Interviewer: Which surface of the target does this binder cover?

Designer: The face of a beta sheet and a neighbouring loop on a RusA family crossover junction endodeoxyribonuclease from Actinomycetes. Every structure and outcome here is computed, not measured.

Interviewer: The target sequence is: MTSLWVPGHPAPQGSKRHIGGGRMIESSKALKPWRSLVALRARAAGFNLAPGPVAVSTEFVLRRPASAPKTSHVHAIRRPDVDKLVRAILDALTGIAYVDDSQVTHLYAGKRLAVSGEPSGALITVRSLA

The starting binder, a nanobody, is: QVQLVESGGGLVQPGGSLRLSCAASGFTLSNSFMNWYRQVPGQGLEWVTSIFDDDDPTYADSVKGRFTVSRDNPKSTVSLQMNSLKPEDTGVYYCMALGAFDRPFDHWGQGTQVTVSS

This is the structural model for those sequences.
């Protein structure tokens, strides 16, 4: 079992927008830099390609909106969607933790907002089930 | 079941020191992302420090150089050494384990009160 904390700003994957003529593009400009950082950190942490089924856990700490009340508990109930955050991680780990993300048979995920002063990022854990 | 229990809080004069302890049970402390937060009256919850790897803890700017977090995996404890305490450090201090593989939710302790006052 290998775990990794990646500091940064988690970006969603699979959010599309129309640009006319029936064409669509990825909405998040931050996606490629985020996936590259995740992949770089995963290689440095010594993830190995699993030959069989794996379980993946992703816990996201998201940046607190500037408009959030200082003294109130604020839940992460706005975009980005947790499943799109997971998609970015699973694709970033392909070729590092597993050959194909179809090997991921168990998936756990959560998201919350950072509290005052807390760095944002993602805690990623991969366990081989074979 | 997962349980976190903080201890070591109390009343101390400005400039004094306290050592908080967080006893963890029901999970393996190694490879866990462990955190300290504080609830300051009227200001909400603030992050204080995180430790994931024994060699690379991180600290809020307001406590850097004064606070030291450490982890004792065999004893299943996380400690927070607080030196040069200021009135602004007053609050309820919480230990937290970030959600992990077999425990998908964050787990919080009940908190320990730290009061820095003349």
């Amino acid at each position: 079992m290998t775990s990794l904390w990646v500091p940064g700003h988690p970006a969603p994957q699979g959010s599309k927008r129309h640009i006319g003529g029936g064409r669509m593009i990825e909405s998040s400009k931050a996606l490629k830099p985020w996936r590259s950082l995740v992949a770089l950190r995963a290689r440095a942490a010594g993830f190995n390609l699993a030959p069989g089924p794996v379980a993946v856990s992703t816990e996201f700490v998201l940046r607190r909106p500037a408009s959030a009340p200082k003294t109130s508990h604020v839940h992460a109930i706005r975009r980005p969607d947790v499943d799109k955050l997971v998609r970015a991680i699973l694709d970033a780990l392909t070729g590092i933790a597993y050959v194909d993300d179809s090997q991921v048979t168990h998936l756990y995920a959560g998201k919350r907002l950072a509290v005052s002063g807390e760095p944002s990022g993602a805690l990623i854990t991969v366990r081989s089930l074979a | 079941q997962v349980q976190l229990v903080e201890s070591g809080g109390g009343l101390v004069q400005p400039g004094g020191s306290l050592r908080l302890s967080c006893a963890a049970s029901g999970f393996t402390l190694s490879n866990s992302f462990m955190n300290w937060y504080r609830q300051v009256p009227g200001q909400g919850l603030e992050w204080v420090t995180s430790i994931f790897d024994d060699d690379d803890p991180t600290y809020a700017d307001s406590v850097k150089g004064r606070f030291t977090v450490s982890r004792d995996n065999p004893k299943s404890t996380v400690s927070l050494q607080m030196n040069s305490l200021k009135p602004e450090d007053t609050g309820v201090y919480y230990c937290m384990a970030l959600g992990a593989f077999d425990r998908p939710f964050d787990h919080w302790g009940q908190g320990t009160q730290v009061t820095v006052s003349s």

Numbering is sequential along each chain, with no antibody scheme. How do the two meet?

Designer: The binder's framework residues Y37, L45 and W47 lie against the target's loop from V115 to P119, while its three CDR loops cover the sheet. Each round starts from the parent, the best design so far.

Interviewer: In CDR3, P104 only grazes the target's E59. Would P104Y disrupt binding?

Designer: No, predicted binding looks undisturbed, and the parent stays. The tyrosine rests against the target's Y108, to no evident benefit.

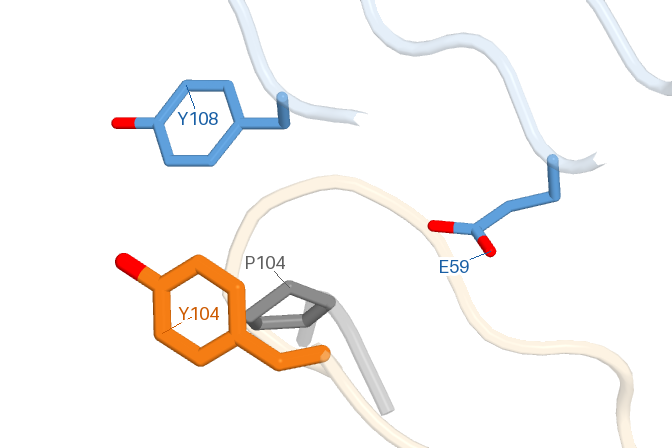
P104Y, with the old side chain gray, the new one orange and the target's E59 and Y108 blue. Throughout, dashed lines are the polar contacts of just the one model drawn; some don't hold up in repeat predictions, and the text doesn't count them.

Interviewer: F33 in CDR1 lies against the target's W5 and L123. Does the F33M variant bind more tightly than the parent?

Designer: Yes, it is predicted to, and it becomes the parent. Methionine keeps only the W5 contact, while the binder's F101 gains the target's M1. A flexible side chain may let the binder settle more comfortably.

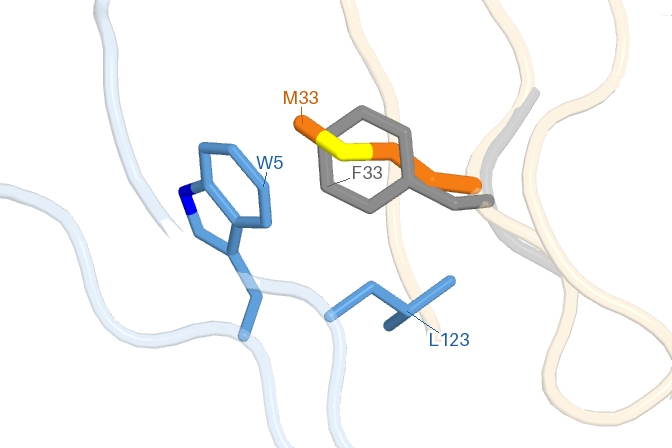
F33M beside the target's W5 and L123.

Interviewer: M33 touches the target's W5, while the binder's T28 and A100 have no steady partner. Would T28A+M33P+A100P be a stronger or a weaker candidate?

Designer: Much weaker, by prediction, with no reliable placement on the target. Proline restricts the backbone, so a distortion is plausible, but this round cannot single out one replacement.

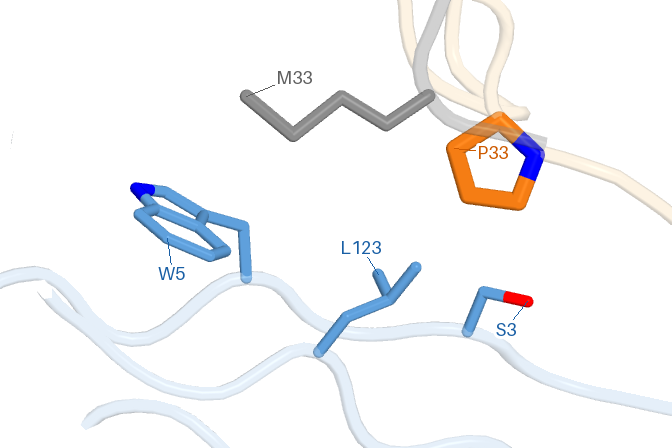
M33P near the target's S3, W5 and L123.

Interviewer: N31 touches the target's S3, L98 meets the target's E59 and L123, and A100 is still free. Could N31Y+L98Q+A100P give a tighter hold?

Designer: Yes, a tighter modelled hold, and all three carry forward. Y31 rests on the target's M1, Q98 hydrogen-bonds to its R112, and P100 sits against its T125. Glutamine may suit those charged surroundings and proline may steady CDR3, though the gain belongs to the set.

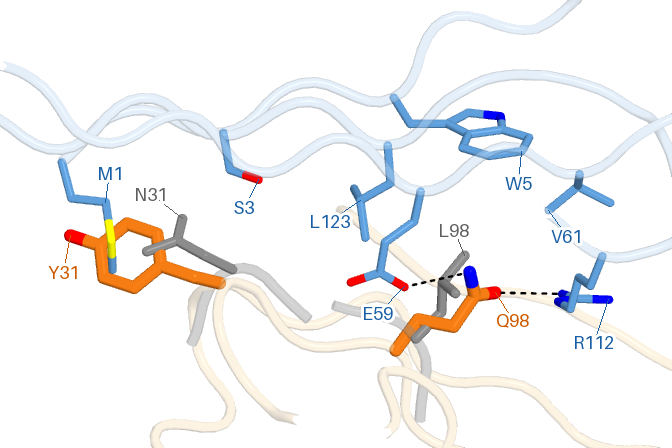
L98Q and N31Y with the target's M1, S3, E59, R112 and L123.

Interviewer: Y31 touches the target's M1, and D106 brushes its R112. F101 nestles among the target's M1, A55, V56, S57, Y108, T125 and R127. What does Y31R+F101D+D106R do to affinity?

Designer: It sharply reduces predicted affinity, and no convincing complex forms. I suspect the cost of putting a charge where the F101 ring sits, but three charges change together.

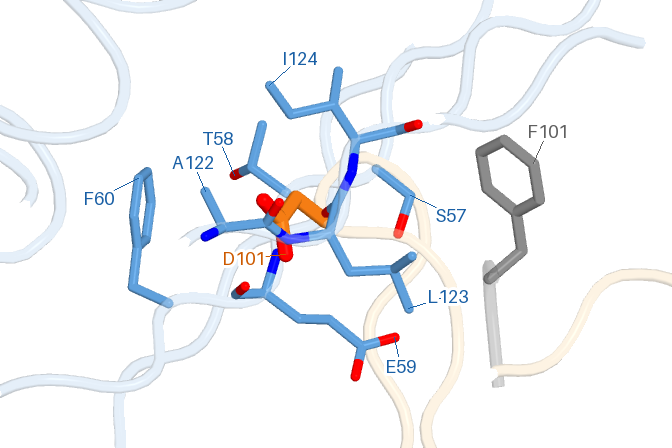
F101D laid onto the parent's pose, near the target's S57, E59 and L123.

Interviewer: Does M33P alone, at the contact with the target's W5, make the association less stable?

Designer: Yes, far less stable in the prediction, with no dependable pose. Proline lacks both methionine's reach and a backbone amide hydrogen, so it probably disturbs packing and local shape. This replacement could account for the earlier T28A+M33P+A100P result by itself.

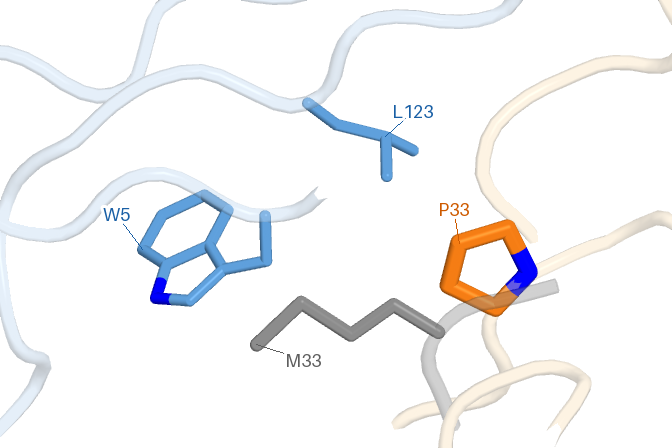
M33P beside the target's W5 and L123.

Interviewer: F52 in CDR2 lies across the target's S3, L4, W5 and L123. Would F52Y disrupt binding?

Designer: Yes, predicted binding weakens. Tyrosine keeps those contacts and adds hydrogen bonds to the target's S3 side chain and the backbone of S3 and L4. Those bonds may not repay the cost of taking the hydroxyl out of water.

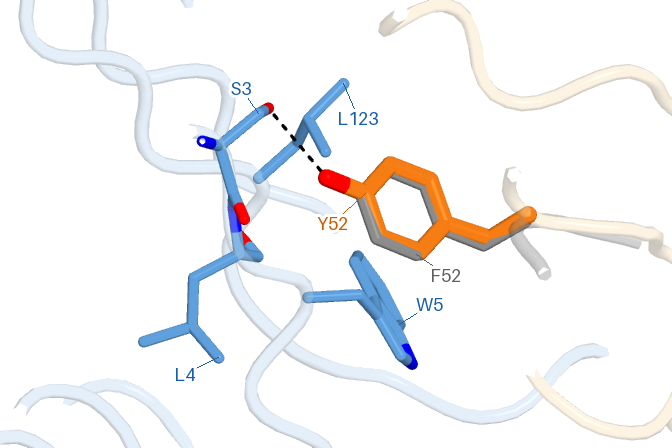
F52Y against the target's S3, L4, W5 and L123.

Interviewer: So F52 stays on that patch, with Y31 on the target's M1 and G99 just reaching its E59. Does Y31S+F52P+G99A bind more tightly than the parent?

Designer: No, computed binding is far weaker, and the binder's position becomes uncertain. Losing two aromatic side chains and forcing proline into CDR2 could both contribute.

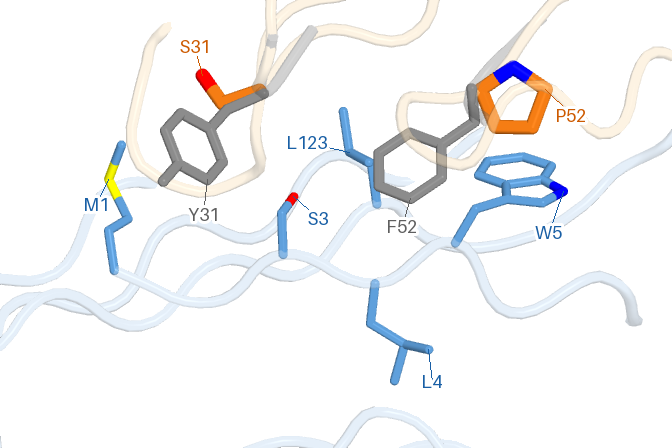
F52P and Y31S laid onto the parent's pose, with the target's M1, S3, L4, W5 and L123.

Interviewer: P100 sits against the target's T125. Would the reversion P100A be a stronger or a weaker candidate?

Designer: Much weaker, the prediction suggests. Alanine only skims the target's S57 and E59. The binder's F101 also loses the target's M1 and T125, and the binder's F105 loses E59. This isolates the value of proline, which probably shapes CDR3 so that nearby rings lie well on the sheet.

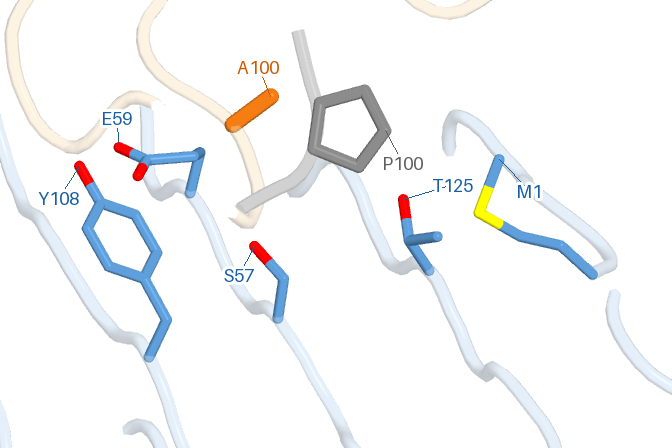
P100A among the target's M1, S57, E59, Y108 and T125.

Interviewer: At that same contact with the target's T125, could P100E give a tighter hold?

Designer: No, a far looser one is expected, and no clear binding pose emerges. Glutamate gives up proline's rigidity and may be repelled by the target's E59.

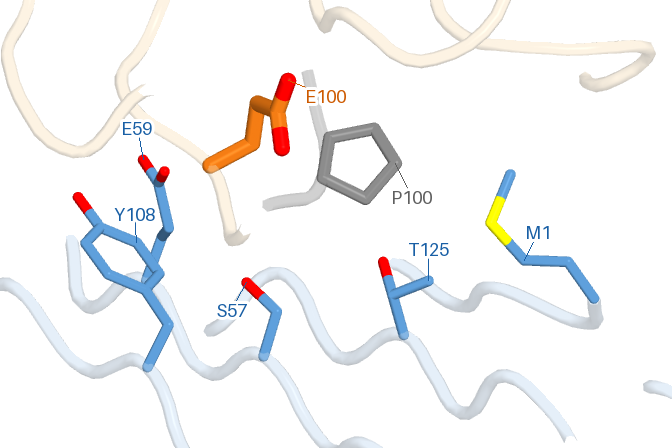
P100E near the target's S57, E59 and T125.

Interviewer: G99 and D106 lightly touch the target's E59 and R112, respectively, and F101 fills its broad patch. What does G99E+F101V+D106E do to affinity?

Designer: Predicted affinity falls steeply, with no trustworthy arrangement of the pair. Valine may be too small for the patch, and E99 may repel the target's E59, but these effects are not separated.

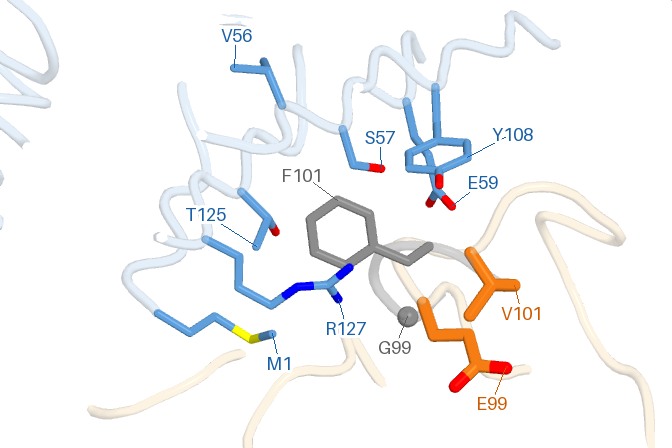
F101V and G99E with the target's S57, E59, Y108, T125 and R127.

Interviewer: F52 covers the region around the target's W5, F101 the region around its S57, and R103 grazes its Y108. Does F52K+F101Y+R103P make the association less stable?

Designer: Yes, much less stable as modelled, and the binder finds no definite position. Lysine on a largely nonpolar patch, an added hydroxyl and another CDR3 proline are all possible causes.

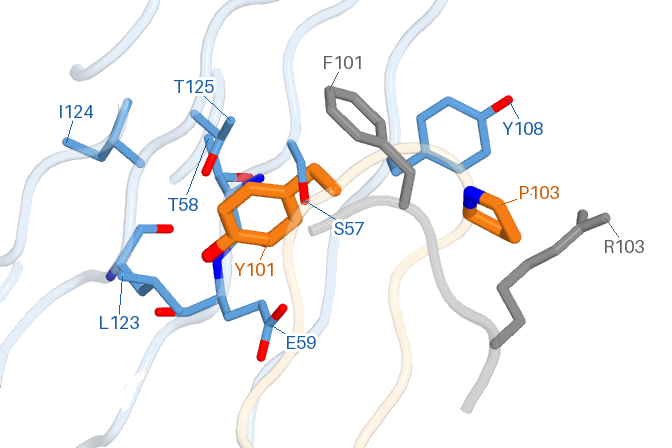
F101Y and R103P laid onto the parent's pose, near the target's S57, E59, Y108 and T125.

Interviewer: Back to the proline resting on the target's T125. Would P100N disrupt binding?

Designer: Yes, binding is predicted to weaken. The N100 backbone hydrogen-bonds to the target's E59, the binder's D102 forms a salt bridge with the target's R127, and P104 meets the target's Y108. However, F52 loses the target's W5, and F105 loses its E59 and G110. The new contacts apparently fail to make up for the lost aromatic packing.

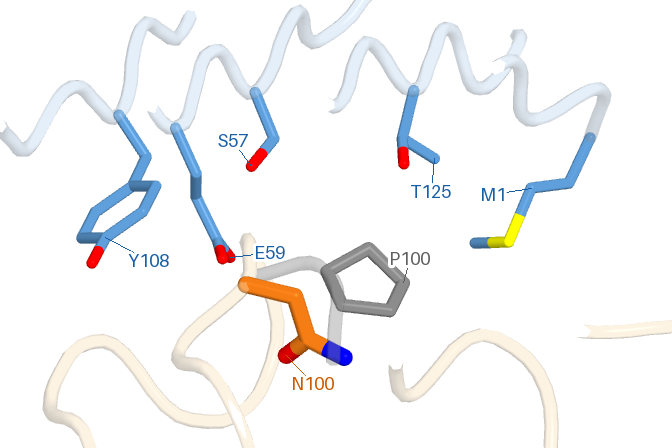
P100N among the target's M1, S57, E59, Y108 and T125.

Interviewer: F101 spans the target's A55 to S57, along with its M1, Y108, T125 and R127. Does F101Q bind more tightly than the parent?

Designer: No, predicted binding is far weaker, without a credible pose. This single replacement shows that F101 matters in itself, probably because a flexible polar side chain cannot stand in for a broad nonpolar ring.

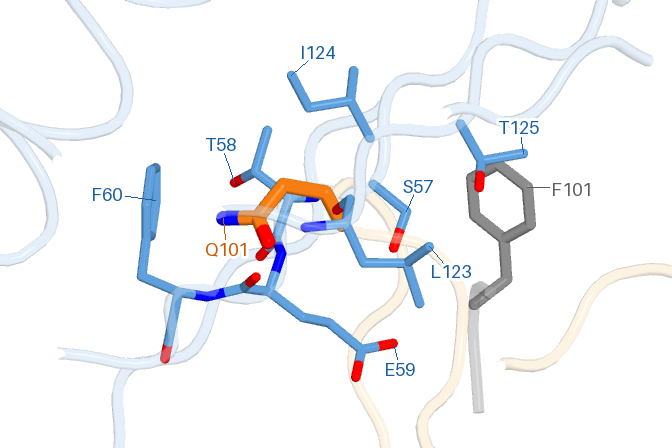
F101Q laid onto the parent's pose, near the target's S57, E59, L123 and T125.

Interviewer: G99 scarcely touches the target's E59. Would G99V be a stronger or a weaker candidate?

Designer: Much stronger, by prediction, and it becomes the parent. V99 has no steady contact of its own. Elsewhere, Y31 gains packing and a backbone hydrogen bond with the target's S3, P100 reaches the target's L123, and Q98 loses its bond to the target's R112. The benefit looks indirect: valine may restrain a loop that glycine leaves mobile.

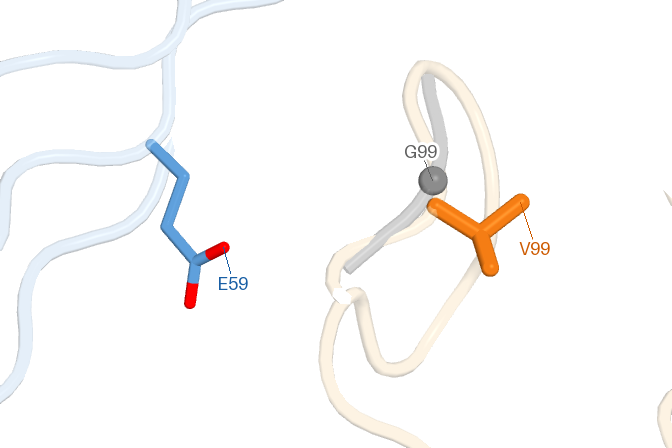
G99V beside the target's E59.

Interviewer: Y31 now rests on the target's M1 and S3, with that backbone bond. Could Y31R give a tighter hold?

Designer: No, the modelled hold stays similar, so the parent keeps tyrosine. Arginine retains the backbone bond but not the packing, and P100 loses the target's L123. The ring at this position appears dispensable.

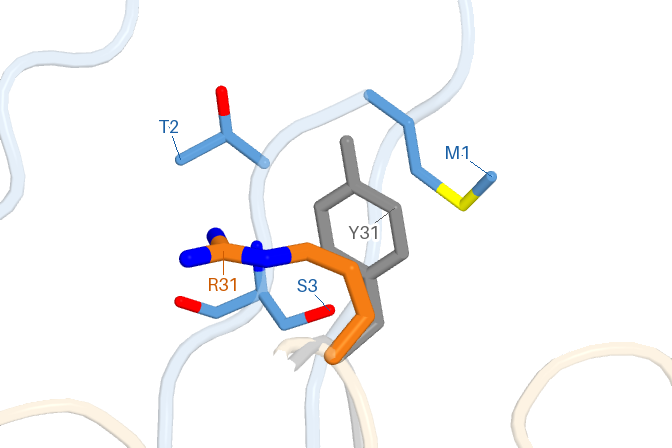
Y31R beside the target's M1, T2 and S3.

Interviewer: In this parent, P100 touches the target's L123 and T125. Does P100N make the association less stable here?

Designer: Yes, computed stability drops greatly. Asparagine touches and hydrogen-bonds to the target's T125, but Y31 loses its backbone bond to the target's S3, and Q98 loses the bond it makes in this parent to the target's E59. Again, proline seems to organize contacts beyond its own.

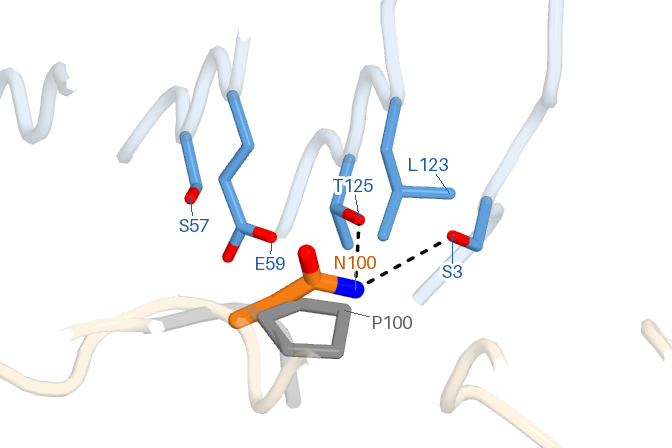
P100N with the target's S3, S57, E59, L123 and T125.

Interviewer: Which design is best overall?

Designer: The one carrying N31Y+F33M+L98Q+G99V+A100P. It is predicted to bind far better than the start, with a confidently modelled interface.

Its sequence is: QVQLVESGGGLVQPGGSLRLSCAASGFTLSYSMMNWYRQVPGQGLEWVTSIFDDDDPTYADSVKGRFTVSRDNPKSTVSLQMNSLKPEDTGVYYCMAQVPFDRPFDHWGQGTQVTVSS

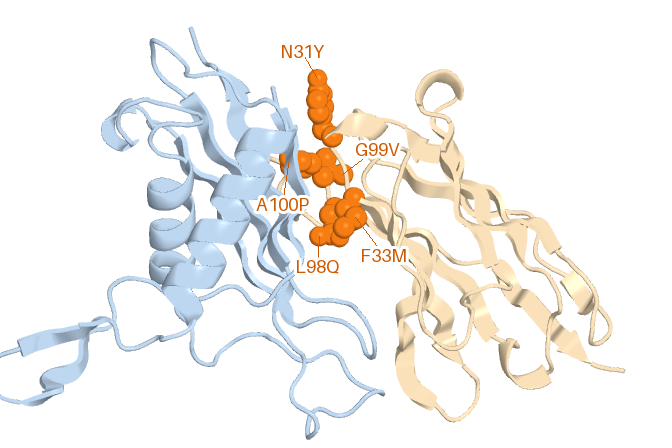
The whole final complex, with the target pale blue, the binder pale orange and side chains that differ from the start as orange spheres.

Interviewer: What does this target want from a binder?

Designer: The predictions favor nonpolar side chains spread across the sheet: F52 and M33 against the target's W5, F101 in the patch around its S57, Y108 and T125, and F105 beside its A109 and G110. They also favor V99 and P100, which probably hold CDR3 in shape.

Polar contacts complete the modelled interface, with Q98 bonding to the target's E59 and D106 pairing with its R112. The binder's Y37, L45 and W47 hold the target's loop, although, like F105, they are never varied. Binder positions 31 and 104 show some tolerance.

The predictions argue against proline at binder position 33, even an added hydroxyl at 52, giving up proline at 100, or a polar substitute for the ring at 101. On this surface, they favor keeping nonpolar packing and loop shape over adding hydrogen bonds.